A binder for this site on a SUN domain-containing protein from Oomycota faces a mixed chemical problem. Exposed aromatic and aliphatic side chains offer greasy surface to cover, but they lie among loops rich in aspartate, asparagine and glycine, whose polar groups need new partners if water is pushed aside.

The target sequence is: MYTVRTIALVVSHLFTSVMERTLVMDLALDVEGAQVTSATSFDPKFPPSNVLDGYVWATCGLYPQEIIVQLATTSVISKVKTWTTNDIGENDGNLQIETQAVTREDASFVKVKVLSGYNDFITVHRISVEGKAPRK

The starting binder, a 67-residue miniprotein, is: VDDIDPDDFDFAPLPEGEDGLPARARSLFRLIRALRAMRGGFTPRDRELYYRAMDLHTETIRREMER

Every structure and outcome here comes from a computer model judging predicted interfaces, and none is measured.

The binder starts with two helices against the target. On helix 1, Phe29, Ile32 and Arg36 gather around the target's Phe121. On helix 2, Tyr50, Tyr51 and Met54 cover the target's Phe46, while binder residues Thr58, Ile61, Glu64 and Met65 continue along the surface. Each design edits the running best, initially this starting binder.

What happens with threonine in place of Arg26, tryptophan in place of Tyr51 and threonine in place of His57?

Result: The design ranks far worse, and the model cannot place it reliably. In the starting binder, Arg26 hydrogen-bonds to target Asn94, Tyr51 lies against target Lys45 and Phe46, and His57 touches target Thr85. The threonines may be too short to reach, but the effects cannot be separated.

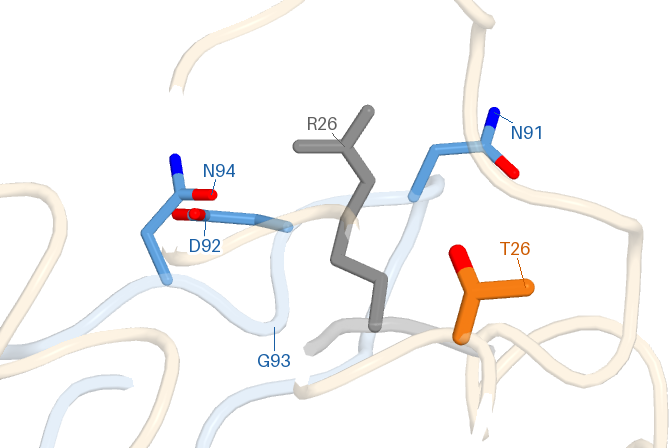
Threonine in place of Arg26, overlaid on the earlier pose near target Asp92 and Asn94, with the old side chain gray, the new one orange and target residues blue. The close-ups each come from a single predicted structure, whose polar contacts are dashed; the text counts only contacts that most of the models share.

How about leucine in place of Arg26, isoleucine in place of Phe29 and lysine in place of Met54?

Result: It ranks far worse, with no dependable pose. Leucine cannot make Arg26's side-chain hydrogen bond, and isoleucine removes the ring beside target Phe121. Lysine brings a charge to where Met54 covers target Phe46 and Val56, plausibly a costly thing to bury.

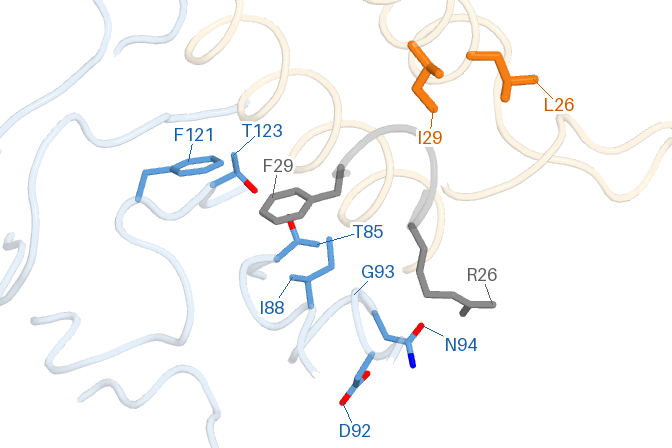
Isoleucine in place of Phe29 and leucine in place of Arg26, overlaid on the earlier pose near target Asn94 and Phe121.

What comes of glutamine in place of His57 and phenylalanine in place of Glu64?

Result: This pair ranks far worse and leaves the binder's position uncertain. The original helix 2 residues rest on target Thr85 and Leu95, respectively. Phenylalanine beside leucine looks chemically reasonable, so the old contacts do not explain the drop.

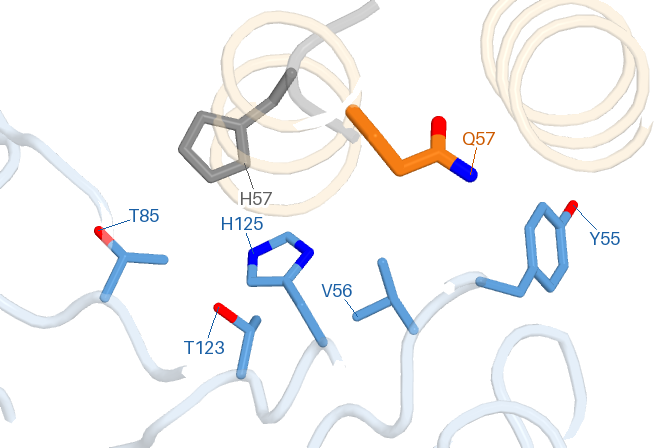
Glutamine in place of His57, with target Val56, Thr85 and His125.

How does the binder fare with histidine in place of Phe29, tyrosine in place of Arg39 and tryptophan in place of Thr58?

Result: It ranks far worse, and no trustworthy complex emerges. Arg39, in a binder loop, only grazes target Asp43, so the other edits are likelier causes. Histidine makes position 29 more polar, and tryptophan may crowd the spot where Thr58 meets target Tyr55 and Val56.

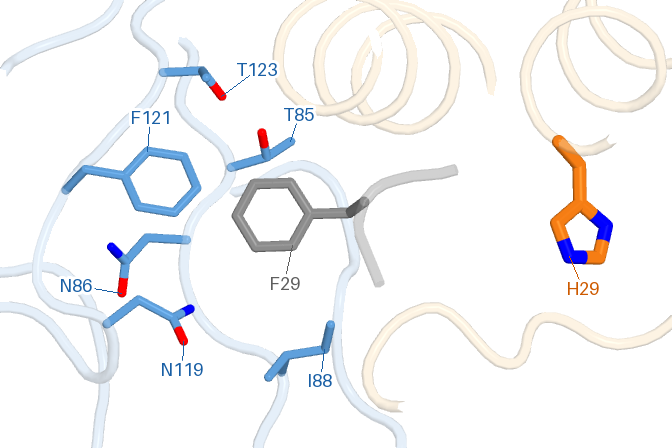
Histidine in place of Phe29, overlaid on the earlier pose near target Thr85, Ile88 and Phe121.

And histidine in place of Phe29 with lysine in place of Arg62 and histidine in place of Glu64?

Result: Again the design ranks far worse, without a reliable pose. Arg62 merely brushes target Gly54, whereas Phe29 nestles among target Thr85, Asn86, Ile88 and Phe121. A smaller, more polar ring may suit that patch poorly, though the edit at 64 could also matter.

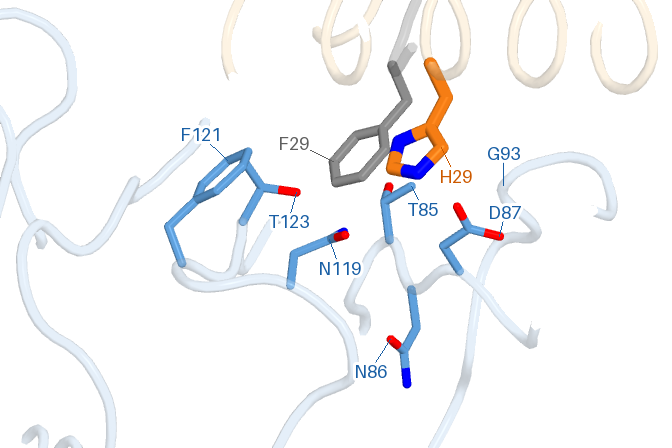
Histidine in place of Phe29, with target Thr85, Asn86 and Phe121.

What follows from proline in place of Arg30 and leucine in place of Arg33?

Result: The ranking is far worse, and the docking is unresolved. Arg33 leans on target Ile88, which Arg30 hardly reaches. Proline lacks the backbone NH that a helix uses for hydrogen bonding, so it may distort helix 1.

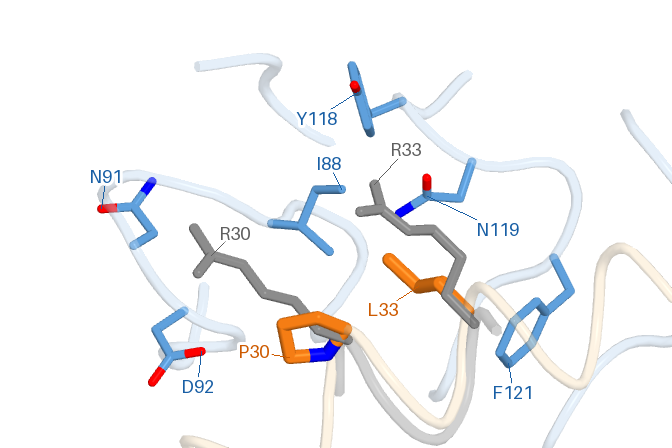
Leucine in place of Arg33 and proline in place of Arg30, with target Ile88, Asp92 and Asn119.

What about tyrosine in place of Arg33, lysine in place of Arg36 and tryptophan in place of Met54?

Result: This design ranks far worse, with no credible placement to inspect. Beforehand, Arg33 touches target Ile88, and Arg36 hydrogen-bonds to the backbone of target Thr59. Met54 fits a flexible chain against target Phe46 and Val56, where a rigid tryptophan may be too large.

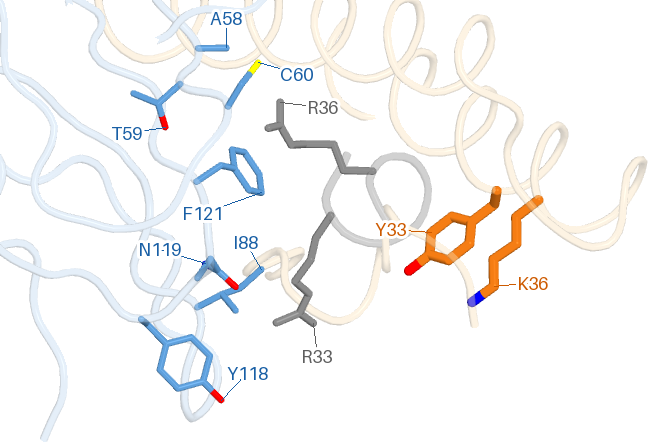
Tyrosine in place of Arg33 and lysine in place of Arg36, overlaid on the earlier pose near target Thr59, Ile88 and Phe121.

Where do tyrosine in place of Ile32, tryptophan in place of Met54 and phenylalanine in place of Glu64 lead?

Result: They rank far worse, and the model settles on no pose. Each puts a bulky ring at an existing contact, by target Phe121, Phe46 and Leu95 respectively. Crowding is a reasonable guess, since greasy surfaces still need matching shapes.

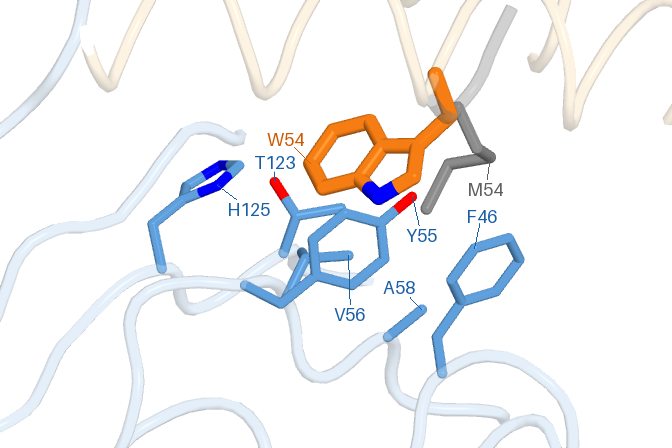
Tryptophan in place of Met54, overlaid on the earlier pose near target Phe46 and Val56.

What is the effect of serine in place of Arg30, glycine in place of Arg36 and phenylalanine in place of Tyr51?

Result: The design ranks far worse, its pose too uncertain to read. Phenylalanine retains the ring that lies on target Lys45 and Phe46. Glycine is more drastic, removing the side chain that covers target Phe121 and possibly loosening helix 1.

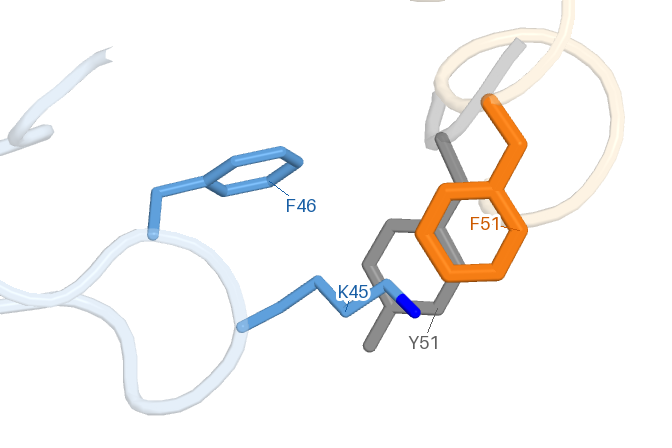
Phenylalanine in place of Tyr51, overlaid on the earlier pose beside target Lys45 and Phe46.

How do tyrosine in place of Phe29 and tyrosine in place of Arg33 compare with the running best?

Result: They rank about the same and are not kept. Tyr29 preserves the old packing, reaches target Gly93 and hydrogen-bonds to target Asn119, while Tyr33 touches target Ile88 and Asn119. Elsewhere, binder Met65 gains contact with target His125, but binder Tyr50 loses its hydrogen bond to target Asp43. Gains and losses may cancel.

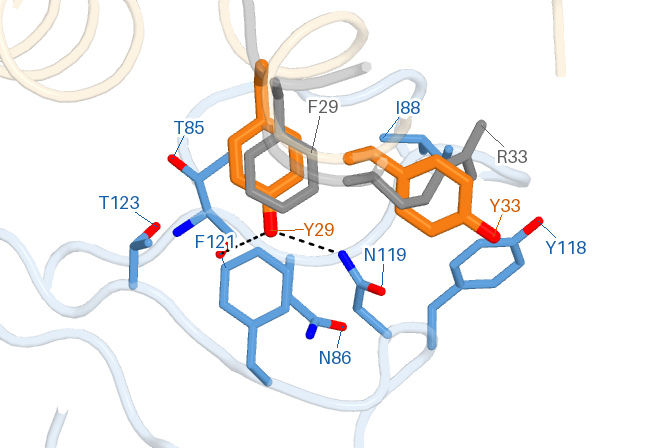
Tyrosine in place of both Phe29 and Arg33, with target Ile88, Asn119 and Phe121.

What if the binder has serine in place of Arg26, tyrosine in place of Thr58 and glycine in place of Met65?

Result: It ranks far worse and cannot be docked with confidence. Serine is probably too short for Arg26's bond to target Asn94, and glycine deletes the side chain lying on target Trp83 and Arg126. Tyrosine, like tryptophan earlier, may overfill position 58.

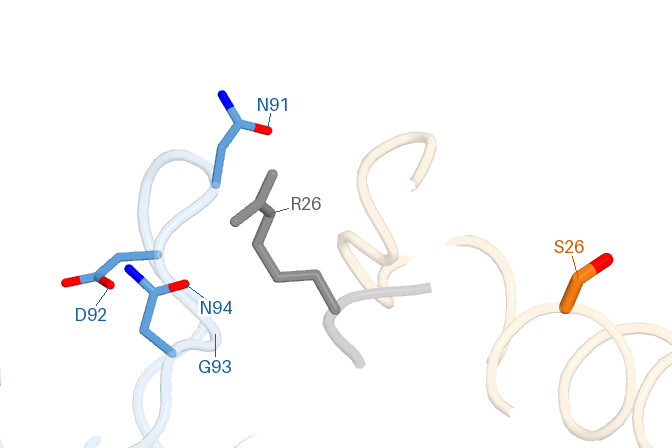
Serine in place of Arg26, overlaid on the earlier pose near target Asp92, Gly93 and Asn94.

What happens with methionine in place of Pro22, glutamine in place of Arg62 and glutamine in place of Glu64?

Result: The design ranks better, and all three edits enter the running best. Where Pro22 on helix 1 only skims target Asn94, Met22 rests against it and forms a hydrogen bond through its own backbone, plausibly using the NH that proline lacks. Gln62 turns a faint contact with target Gly54 into a bond to its backbone. Gln64 stays against target Leu95 and adds hydrogen bonds to that residue's backbone and to target Asn94.

Nearby, binder His57 bonds to the backbone of target Gly93, and binder Ile61 reaches target Asn94. Binder Arg26 lets go of target Gly93 and Asn94, and binder Tyr50 loses its bond to target Asp43. Neutral amides, which both donate and accept hydrogen bonds, seem to suit these loops, although no single edit can claim the gain.

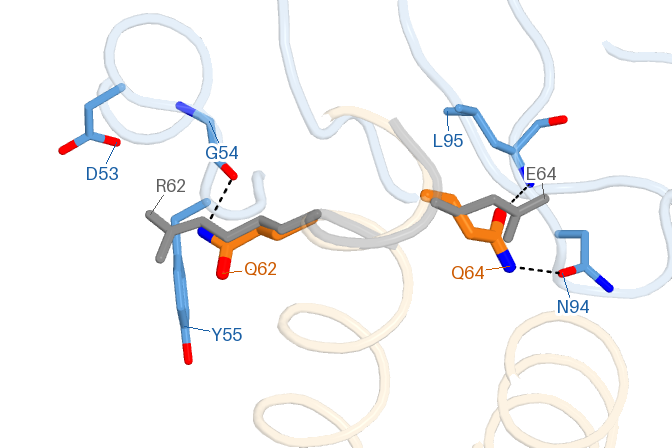
Glutamine in place of both Glu64 and Arg62, with target Gly54, Asn94 and Leu95.

How about lysine in place of Arg26 and methionine in place of Gln62?

Result: The ranking is essentially level, so the running best stands. Lysine keeps a positive charge against target Asp92. Methionine exchanges the bond to target Gly54 for packing against target Tyr55, which suggests that this hydrogen bond is replaceable.

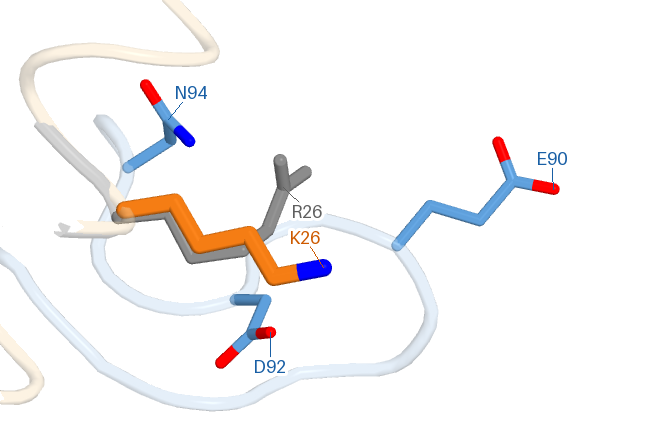
Lysine in place of Arg26, with target Glu90, Asp92 and Asn94.

What comes of asparagine in place of Leu21, serine in place of Ala25 and arginine in place of Tyr51?

Result: This design ranks far worse. On helix 1, Asn21 loses a faint contact with target Asn94, which Ser25 still grazes. Arg51 gives up tyrosine's packing against target Lys45 and scarcely reaches target Phe46. Uncovering that patch may be the main cost, and new links to target Asp43, a salt bridge from binder Arg36 and a hydrogen bond from binder Tyr50, do not compensate.

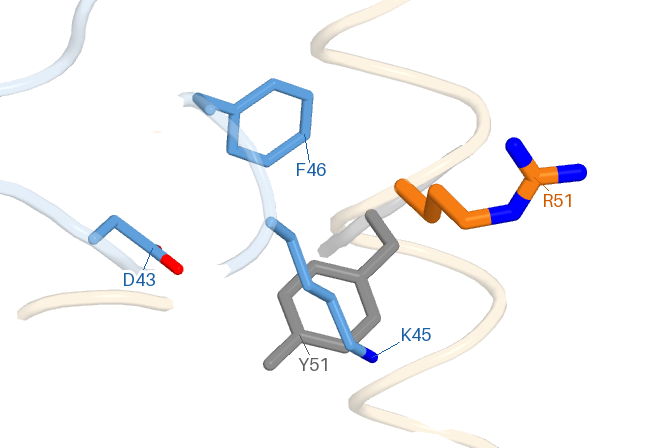
Arginine in place of Tyr51, with target Asp43, Lys45 and Phe46.

How does lysine in place of Arg26 fare alongside phenylalanine in place of Gln64?

Result: The pair ranks far worse, with no reliable pose. Lys26 is tolerated in an earlier design, so suspicion falls on Phe64. Its ring cannot reproduce glutamine's hydrogen bonds to target Asn94 and Leu95, and it may also fit poorly, since both earlier designs containing it rank far worse too.

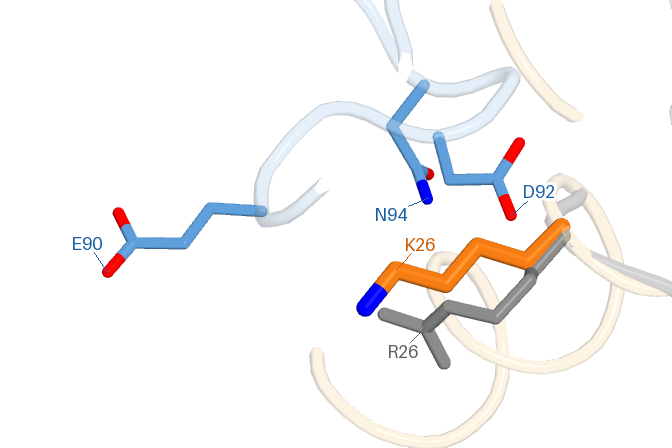
Lysine in place of Arg26, overlaid on the earlier pose near target Glu90, Asp92 and Asn94.

What about leucine in place of Arg36, asparagine in place of Ile61 and isoleucine in place of Gln64?

Result: It ranks far worse, and its placement is doubtful. Leucine cannot form Arg36's bond to target Thr59. Asparagine puts a polar group where Ile61 sits among target Thr85, Asn94, Leu95 and His125, while isoleucine removes the amide at 64. Both helix 2 edits plausibly mismatch their surroundings.

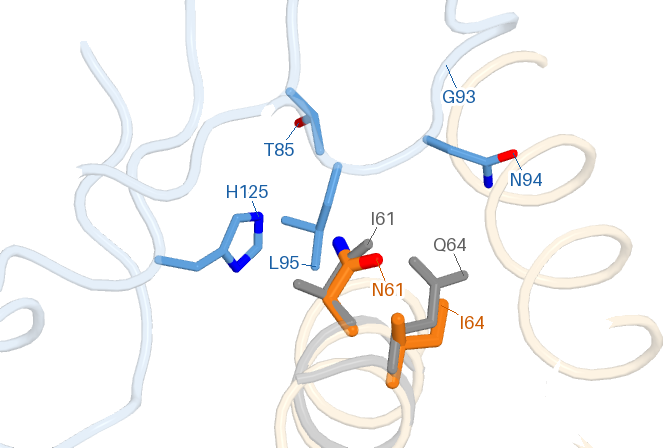
Asparagine in place of Ile61 and isoleucine in place of Gln64, with target Thr85, Asn94, Leu95 and His125.

Where do glutamate in place of Met22 and isoleucine in place of Tyr51 lead?

Result: They rank better, and both are carried forward. Glu22 retains the packing and backbone hydrogen bond with target Asn94, and Ile51 covers target Lys45 and Phe46 without needing a ring. Binder Arg47 gains a salt bridge to target Asp43, which may contribute, as the edited positions' own contacts do not explain the gain.

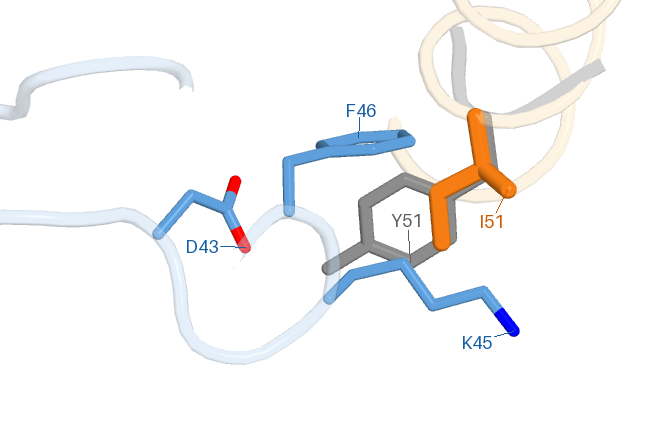
Isoleucine in place of Tyr51, with target Asp43, Lys45 and Phe46.

What follows from asparagine in place of Val1, valine in place of Arg36 and alanine in place of Glu66?

Result: This design ranks better and becomes the running best. Binder positions 1 and 66 have no lasting target contact before or after. Val36 gives up the hydrogen bond to target Thr59 but stays against target Phe121. A compact nonpolar group may be enough there, though the distant edits could contribute indirectly.

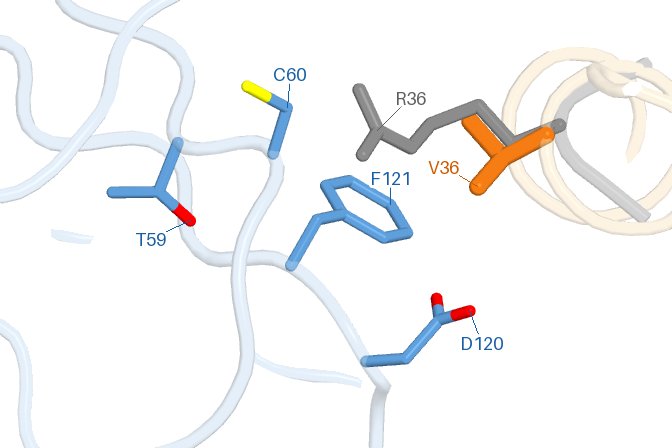
Valine in place of Arg36, with target Thr59, Cys60 and Phe121.

What is the effect of arginine in place of Glu22, glutamine in place of Arg33 and lysine in place of Arg39?

Result: The ranking hardly moves, and the edits are not kept. Arg22 holds on to target Asn94 and adds a salt bridge to target Asp92. Arg33 by now has a salt bridge to target Asp87, which glutamine loses while still bonding to target Asn119 and touching target Phe121. Lys39 drops faint contacts with target Thr59 and Cys60. The new salt bridge may simply offset the lost one.

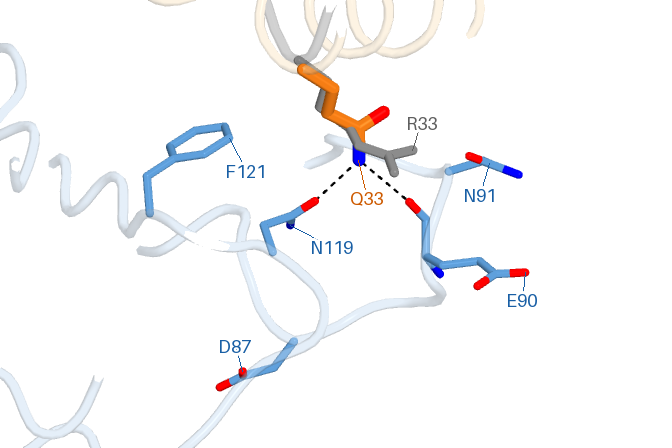
Glutamine in place of Arg33, with target Asp87, Asn119 and Phe121.

The best design overall is: NDDIDPDDFDFAPLPEGEDGLEARARSLFRLIRALVAMRGGFTPRDRELYIRAMDLHTETIQRQMAR

It carries Asn1, Glu22, Val36, Ile51, Gln62, Gln64 and Ala66, ranks far better than the start, and has a confidently predicted interface.

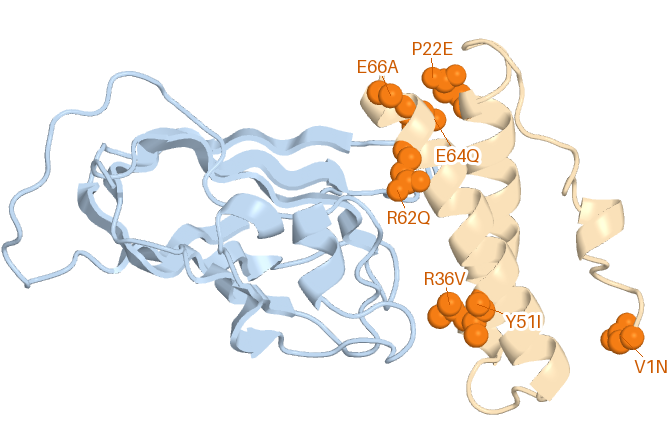
The whole final complex, with the target pale blue, the binder pale orange and side chains that differ from the start as orange spheres.

Because edits always come in groups, what this target wants at each position is an inference. The predictions favor well-fitted, largely nonpolar cover for its exposed greasy residues: binder Phe29, Ile32 and Val36 around target Phe121, binder Tyr50, Ile51 and Met54 over target Phe46, and binder Ile61 and Met65 by target Leu95. Tyrosine is also tolerated at 29. Between these patches, the binder's small Thr58 rests on target Tyr55 and Val56, and its Asp55 hydrogen-bonds to that tyrosine.

Around this core, they favor polar partners for the target's loops: a backbone free to hydrogen-bond at 22, where methionine, glutamate and arginine all serve, histidine at 57, and glutamine at 64. Position 62 accepts glutamine or methionine. Binder arginines at 30, 33 and 47 pair with target Asp92, Asp87 and Asp43, respectively.

The predictions disfavor designs with bulky rings at 54, 58 or 64, positive charges at 51 or 54, histidine at 29, asparagine at 61, or new prolines and glycines within the helices.